Designing a minibinder against the Herbaspirillum flagellar protein FlhE

Target, FlhE: MRTALVATLGVALASAVSAQTRVDRTLSVPATGAPAIVSPHAAAVTPPPQSTAPAPPVPRGPSGSYAADAMGATILAKNADYETTFSIGTPVPPGASISNVSWRYGLSEKPVGFEAVLCWNNRQRCWNVTNNASGSTGAFNGKDAAQPFTLHYRVKGGGQLGPPARGEMNQVIVTYQLPG

Starting binder: EEEFNVYDADGNFYYIWDSDGDTYTALAFFNDDDSYSLKWFDATIEEDNGWYLITLEDDNGDTFVLWALEEQ

Computed backbone of the complex, before any changes:
Amino acid sequence: MRTALVATLGVALASAVSAQTRVDRTLSVPATGAPAIVSPHAAAVTPPPQSTAPAPPVPRGPSGSYAADAMGATILAKNADYETTFSIGTPVPPGASISNVSWRYGLSEKPVGFEAVLCWNNRQRCWNVTNNASGSTGAFNGKDAAQPFTLHYRVKGGGQLGPPARGEMNQVIVTYQLPG
Amino acid sequence: EEEFNVYDADGNFYYIWDSDGDTYTALAFFNDDDSYSLKWFDATIEEDNGWYLITLEDDNGDTFVLWALEEQ
């Protein structure tokens, strides 16, 4: 059947596959004890009201930003935790809300098995940055801009890394909005 | 790619992401009063009707199980 050959050659212009959408879920573990037997669809999404009027613009105050630099550690061992803490050196006004976070990290050579995660407020929200040594994200938008960021990284495996991977200067730039 | 921010009643936080398409990596922050301890795990996640069974495995091969519910 001639249709069979078509399936092979696709033409499948699969070249434009953009599965880069990162699906982010928030889960909670119930208090210790038997898990509650709850409706599996208790989180039913309420559709927003159908409105024909355009939403008024949300008032916004002035914007600001800070940059924090910290030298990355030299990675000597696999399966060891390494941390860069980004101290806030410039006062952030109370009520400032994050509107963008940009980051940069580097190593003399990125080892196989390297994994890196940028976290807000030490451990309240994280963003995987393993495959992007620099970039920006809205994943922290709305969070308190006065809380610091940390970068956590490791090389999966065991034993000593040969050769060591020297850390470079790491940076975060946090852009924020003040209440109007 | 899927990632999960998991919070438990003891104040622990688990950040879990798809590392290789078949497995997840988890970074756990175990709350301890005014501090925390940090540990990396391999993870598997199975979903059933809004419940998530999360199995964490450390580098010694020990396993730990979380039952989590999606927020909202």
């Amino acid at each position: 059947m001639r249709t069979a050959l078509v399936a092979t050659l696709g033409v499948a212009l699969a070249s434009a596959v953009s599965a880069q959408t990162r699906v982010d879920r928030t889960l909670s573990v119930p208090a210790t004890g038997a898990p509650a037997i709850v409706s599996p669809h208790a989180a039913a999404v309420t559709p927003p009201p159908q409105s024909t009027a355009p939403a008024p613009p949300v008032p916004r105050g002035p914007s600001g930003s800070y940059a924090a630099d910290a030298m990355g550690a030299t990675i000597l061992a696999k399966n060891a935790d390494y941390e860069t803490t980004f101290s806030i050196g410039t006062p952030v006004p109370p009520g400032a809300s994050i509107s963008n976070v940009s980051w940069r990290y580097g190593l003399s050579e990125k080892p196989v098995g390297f994994e890196a995660v940028l976290c807000w407020n030490n451990r309240q929200r994280c963003w995987n940055v393993t495959n992007n040594a620099s970039g920006s994200t809205g994943a922290f938008n709305g969070k308190d801009a006065a809380q610091p960021f940390t970068l956590h990284y490791r090389v999966k495996g065991g034993g000593q890394l040969g050769p060591p991977a020297r850390g470079e200067m790491n940076q975060v730039i946090v852009t924020y909005q003040l209440p109007g | 790619e899927e990632e999960f921010n998991v919070y438990d009643a003891d104040g622990n936080f688990y950040y879990i992401w798809d590392s290789d398409g078949d497995t997840y990596t988890a970074l756990a922050f175990f709350n301890d009063d005014d501090s925390y301890s940090l540990k990396w795990f391999d993870a598997t996640i199975e979903e059933d009707n809004g419940w998530y069974l999360i199995t964490l495995e450390d580098d010694n091969g020990d396993t730990f199980v979380l039952w989590a519910l999606e927020e909202q």

All structures and binding effects described here are computed, and would need experiments to confirm them.

What happens when the starting binder changes Asp8 to Arg in its first strand? The mutant scores below the start, which remains the incumbent, or best design so far. Either side chain rests against target Val29, so the local contact does not explain the result. Elsewhere, binder Glu1 loses a backbone hydrogen bond to target Thr21.

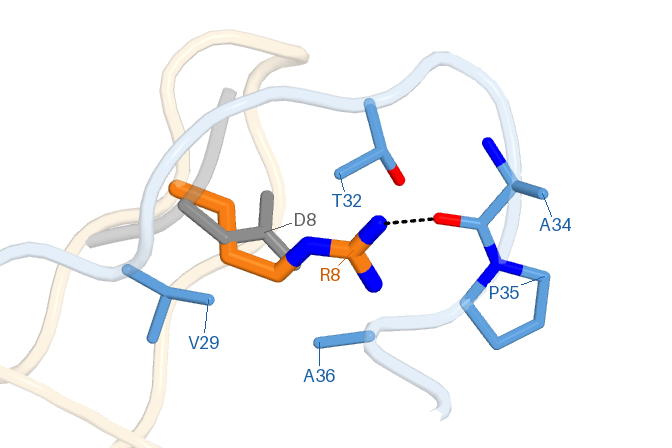
Asp8 to Arg near target Val29 and Pro35, with the old side chain gray, the new one orange and target residues blue. Here and below, any dashes link polar atoms that lie close in one sampled model; the description keeps to bonds found in a majority of the models.

How do Ser19 to Asp in strand 2 and Phe29 to Asp in strand 3 fare together? They bring a predicted loss. Binder Phe29 lies against target Cys119, Arg123, Cys126 and His152, whereas Asp keeps only Arg123, through a salt bridge. Binder Asp19 pairs with target Lys156 but sits near negatively charged Glu115. The new ion pairs probably cannot offset this repulsion and the lost packing.

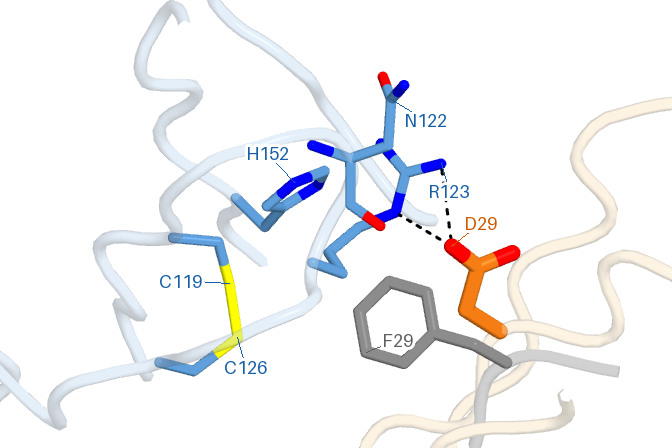
Phe29 to Asp beside target Cys119, Arg123, Cys126 and His152.

What about Tyr7 to Pro in strand 1, with Phe29 to Ile? This mutant scores below the incumbent. Proline has no backbone NH, and position 7 loses hydrogen bonds to target Leu27 and Gln124. Binder Ile29 retains only target Arg123 of the ring's former partners. Either substitution could be responsible.

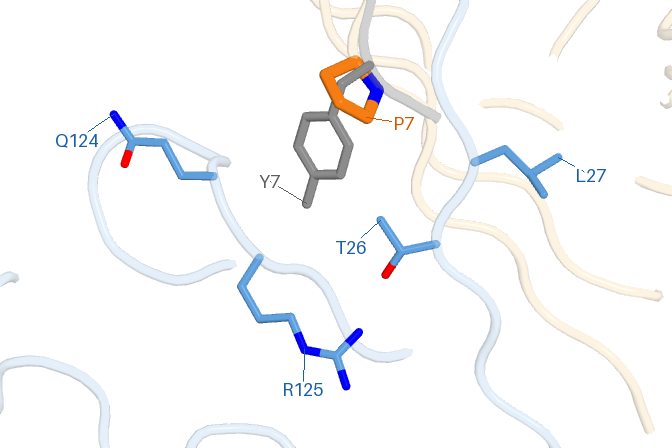
Tyr7 to Pro near target Thr26, Leu27 and Gln124.

Where does a mutant with Phe4 to Tyr, Phe13 to Ile and Leu69 to Ile stand? It shows a predicted loss. Binder positions 4 and 69, in strands 1 and 6, keep their contacts. In strand 2, however, Phe13 covers the target stretch from Arg123 to Cys126, which Ile only grazes. Losing that broad ring is a plausible cause, though it is not tested alone.

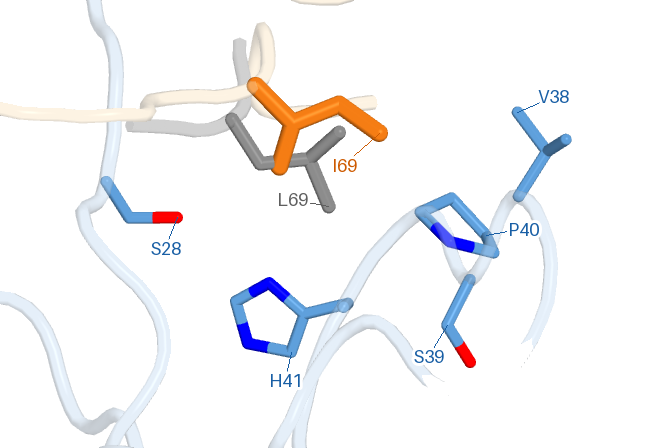
Leu69 to Ile near target Ser28, Val38 and Pro40.

What follows from Tyr52 to Phe, Ala68 to Arg and Glu71 to Asp? The combination scores below the incumbent and docks differently. Binder positions 52 and 68, in strands 5 and 6, both leave target Leu27, with the new Arg reaching target Arg22 and Val23 instead. Position 71 in the binder's tail releases target Thr26 and Ser28. The rearrangement obscures each substitution's part.

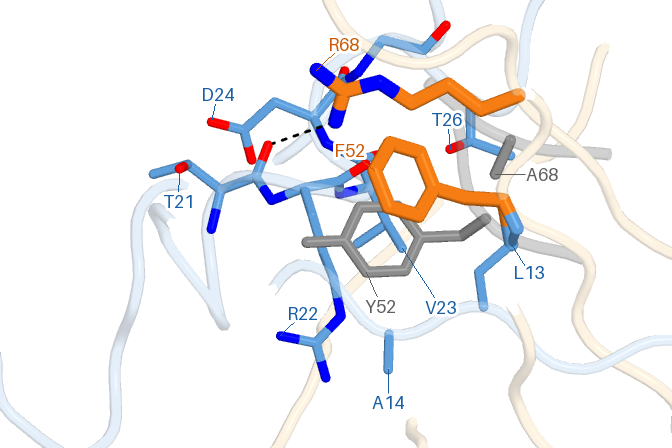
Ala68 to Arg and Tyr52 to Phe, with target Arg22, Val23 and Arg25.

How does Tyr7 to His with Leu69 to Gln compare? It scores about level, and the incumbent stays. Binder His7 loses the hydrogen bond to target Gln124, but the backbone bonds from these positions to target Leu27, Ser28 and Val29 survive. Such bonds need no particular side chain, which may explain the tolerance.

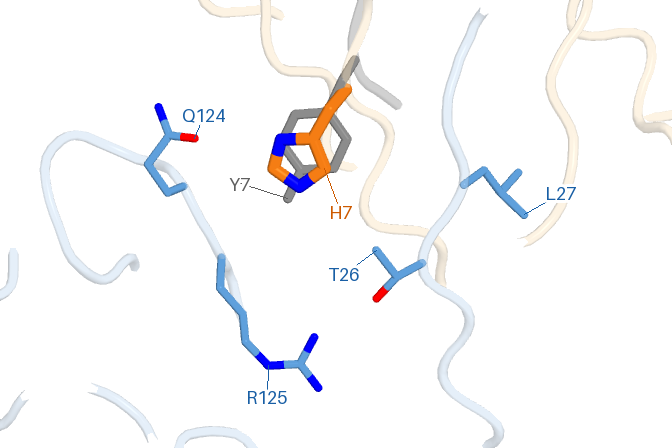
Tyr7 to His near target Thr26, Leu27 and Gln124.

What comes of Trp17 to Leu and Asp18 to Glu in strand 2, plus Phe41 to Leu in strand 4? The result is a predicted gain, and all three enter the incumbent. Binder Leu17 keeps target Val117 and Asn128 but leaves Glu115, which now hydrogen bonds to binder Ser19. Binder Gly11 and Thr25 gain hydrogen bonds to target Arg123 and Arg154, respectively, while Glu18 and Leu41 merely brush the target. The sheet may settle more favorably, but no single substitution can take the credit.

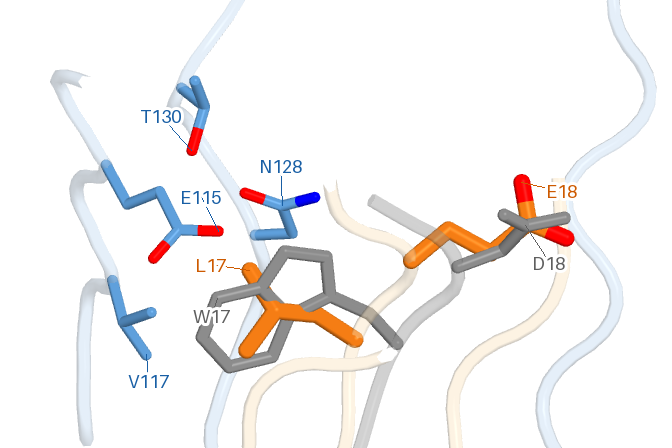
Trp17 to Leu and Asp18 to Glu beside target Glu115, Val117 and Asn128.

What does Tyr15 to Phe do in strand 2? It causes a large predicted loss. Binder Tyr15 nestles among target Val117, Cys126, Trp127 and Asn128, hydrogen bonding to the backbone of Asn128. Phe lacks the hydroxyl, but the mutant cannot be placed reliably on the target, so the loss cannot safely be traced to that bond.

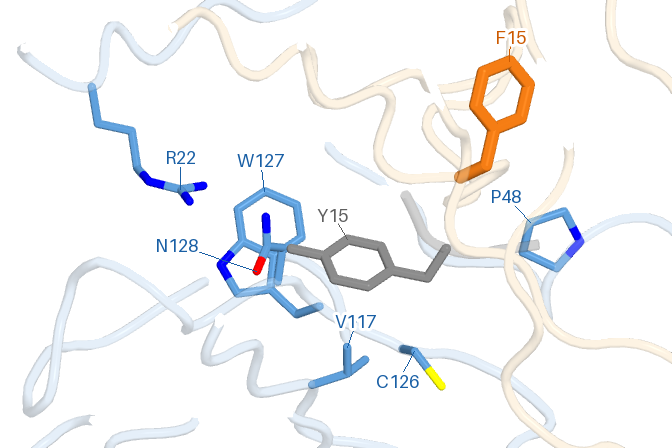
Tyr15 to Phe with target Val117, Cys126, Trp127 and Asn128.

How about Leu38 to Asn in strand 4, with Gln72 to Glu at the binder's end? The pair scores below the incumbent. Position 38 trades packing against target Asp81 and His152 for hydrogen bonds to Asp81 and Glu83, while binder Glu72 hardly reaches the target. Polar groups must shed water to pair, so the new bonds may not repay the lost packing.

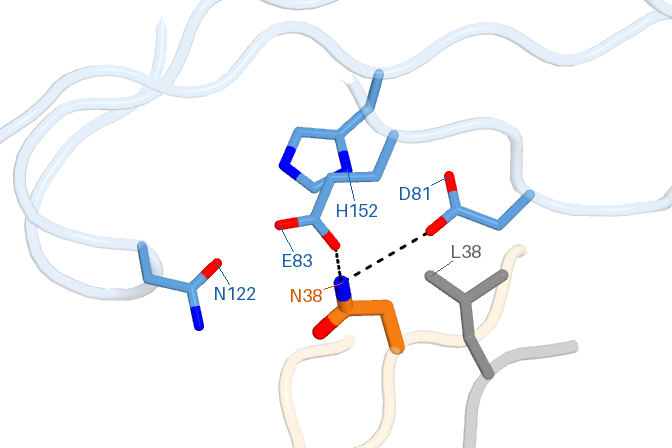
Leu38 to Asn near target Asp81, Glu83 and His152.

What is the effect of Asp59 to Met in a loop and Glu70 to Lys in strand 6? The mutant scores far below the incumbent, and the binder shifts position. Met gives up a hydrogen bond to target Asn79. Binder Glu70 forms a salt bridge with target Arg25, whereas Lys finds no lasting partner. Charge repulsion may contribute, although the two effects are not separated.

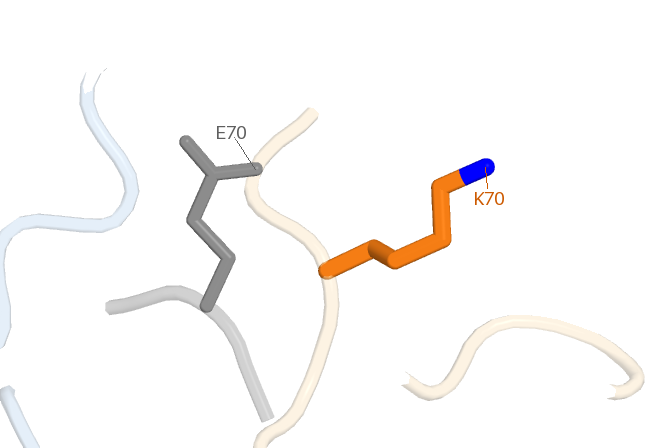
Glu70 to Lys, with no target residue near enough to draw.

What happens with Leu17 to Phe alone? A predicted gain follows, and Phe17 is carried forward. The ring keeps target Val117 and Asn128 and regains the contact with Glu115 that Trp made. Phe may suit this spot by covering more surface than Leu with less bulk than Trp.

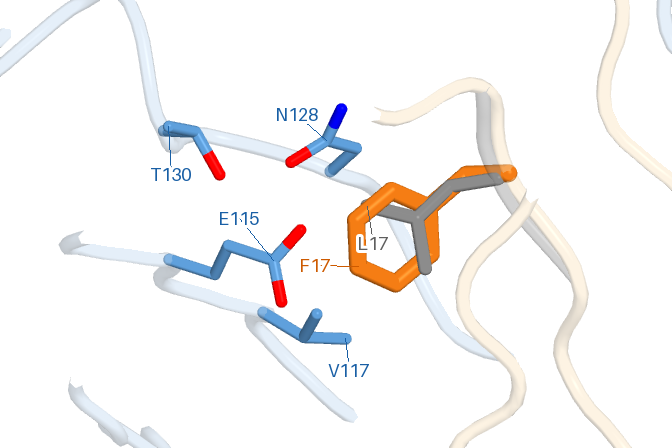
Leu17 to Phe beside target Glu115, Val117 and Asn128.

How does the binder respond to Ser19 to Tyr with Trp40 to Leu? The predicted loss is large, and the docking becomes uncertain. In the incumbent, Ser19 hydrogen bonds to target Glu115 and Lys156. Binder Trp40, in strand 4, hydrogen bonds to target Asp81 and spans Val117 and His152 through Arg154. Leu probably cannot fill that role, and Tyr may crowd position 19.

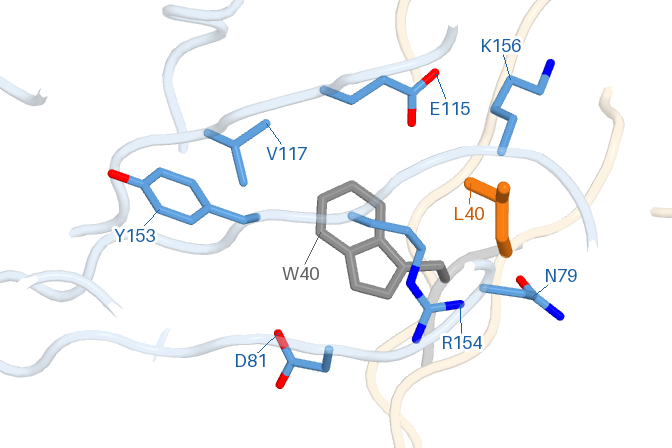
Trp40 to Leu with target Asp81, Val117, Tyr153 and Arg154.

What does Tyr7 to Pro do by itself? It makes little predicted difference and is not kept. Contacts with target Thr26, Leu27 and Gln124 disappear, but the backbone bond to Val29 holds, and binder Asn5 gains a hydrogen bond to target Cys126. This points toward Phe29 to Ile as the cause of the earlier paired loss, though the incumbent has since changed.

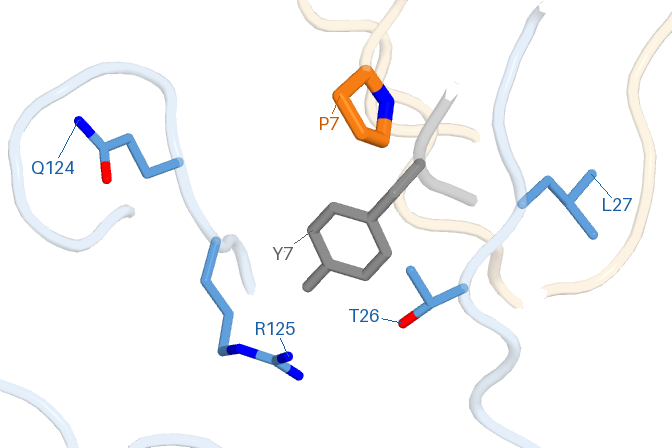
Tyr7 to Pro beside target Thr26, Leu27, Gln124 and Arg125.

And Gln72 to Tyr? This mutant scores about even with the incumbent, which is retained. The binder's last residue only skims target Gln50, Ser51 and Thr52 as Gln, and holds no stable contact as Tyr, suggesting that it contributes little.

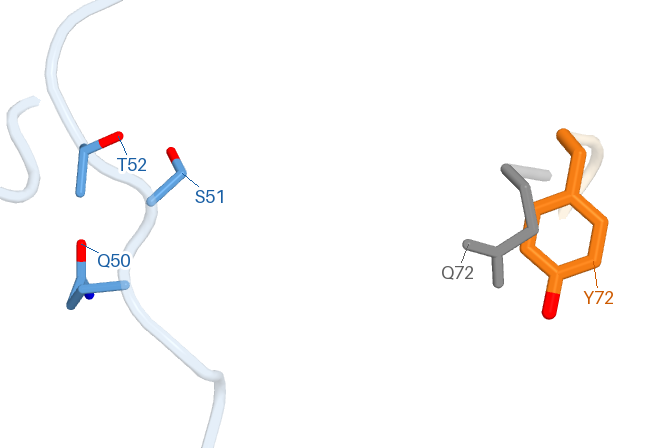
Gln72 to Tyr with target Gln50, Ser51 and Thr52.

What results from Glu3 to Lys in strand 1? The charge reversal gives a predicted loss. Backbone pairing with target Val23 and Arg25 persists, but the salt bridge to target Arg22 is gone. That attraction seems to matter more than relief from the nearby negative charge of target Asp24.

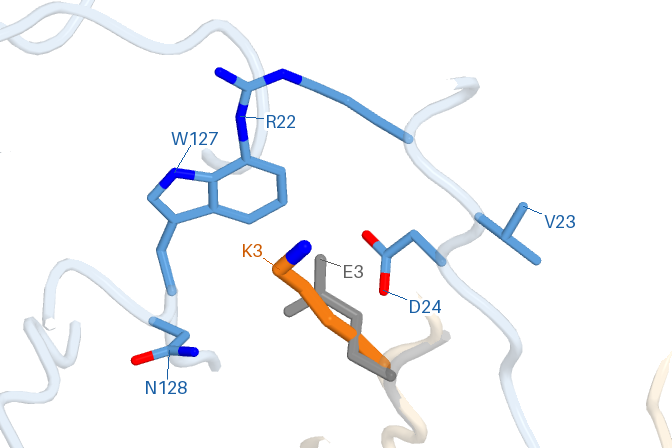
Glu3 to Lys near target Arg22, Asp24 and Trp127.

How does Tyr15 to Phe fare alongside Thr63 to Glu in strand 6? The mutant scores above the incumbent, and both substitutions are kept. Binder Phe15 preserves the ring's packing without the hydrogen bond to target Asn128, and binder Asn5 gains a bond to the backbone of target Cys126. Neither residue at position 63 engages the target steadily. The contacts do not explain the contrast with Tyr15 to Phe alone; Glu63, the Phe17 acquired since, or both may matter.

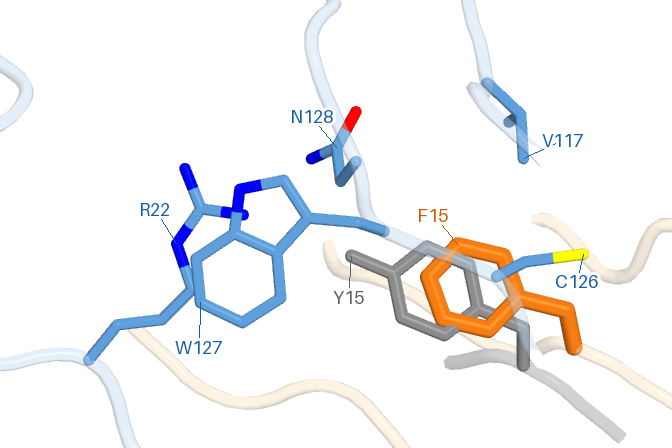
Tyr15 to Phe among target Val117, Cys126, Trp127 and Asn128.

What do Glu3 to Phe, Phe4 to Tyr and Tyr36 to Gly do together? They score far below the incumbent. Binder Phe3 still touches target Arg22 but cannot form the salt bridge, while Tyr4 keeps its predecessor's contacts. In strand 4, Gly36 gives up target Asn122 and Arg123 and may loosen the sheet. Positions 3 and 36 are thus the likelier causes.

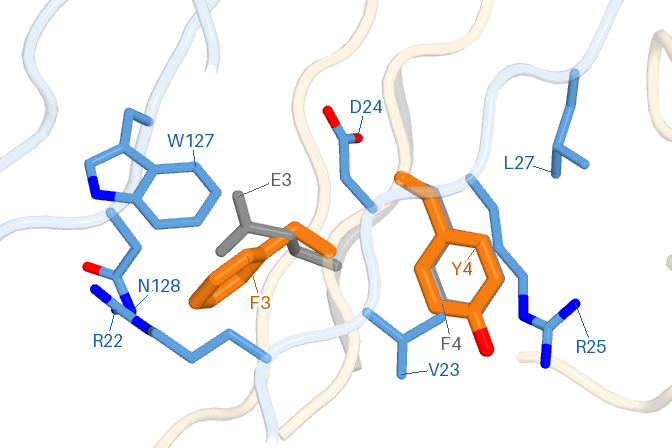
Glu3 to Phe and Phe4 to Tyr near target Arg22, Arg25, Leu27 and Trp127.

The best design overall scores far above the start and carries Tyr15 to Phe, Trp17 to Phe, Asp18 to Glu, Phe41 to Leu and Thr63 to Glu.

Its sequence: EEEFNVYDADGNFYFIFESDGDTYTALAFFNDDDSYSLKWLDATIEEDNGWYLITLEDDNGDEFVLWALEEQ

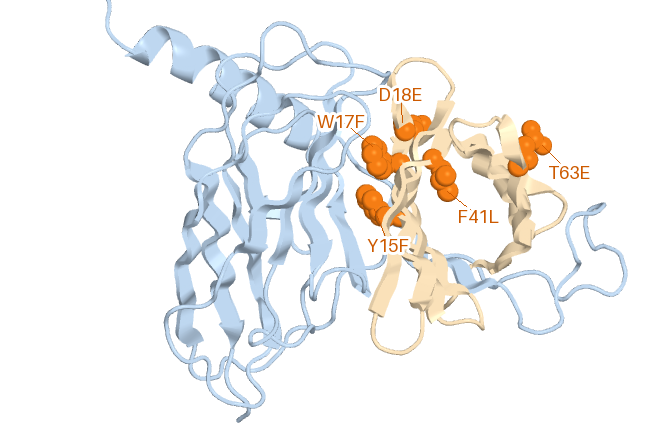
The final complex, with the target pale blue, the binder pale orange and side chains that differ from the start as orange spheres.

The predictions favor a binder that pairs its backbone with target Val23 through Val29, using its first strand and its C-terminal segment, with Glu at binder positions 3 and 70 facing target Arg22 and Arg25. They also favor a largely aromatic sheet face against the target surface around Val117, Arg123 to Asn128, and His152 to Arg154. The binder supplies this with Phe at 13, 15, 17 and 29, plus Tyr36, Leu38 and Trp40, edged by a small polar Ser19. Phe17 is the only predicted gain from a lone substitution, and Phe15 depends on its sequence context.

Binder positions 7, 69 and 72 appear more tolerant. The changes to avoid are reversing the charges that face the target's arginines, shrinking the rings at 13, 29, 36 and 40, and trading nonpolar packing for polar contacts, although much of that evidence comes from mutants with several substitutions.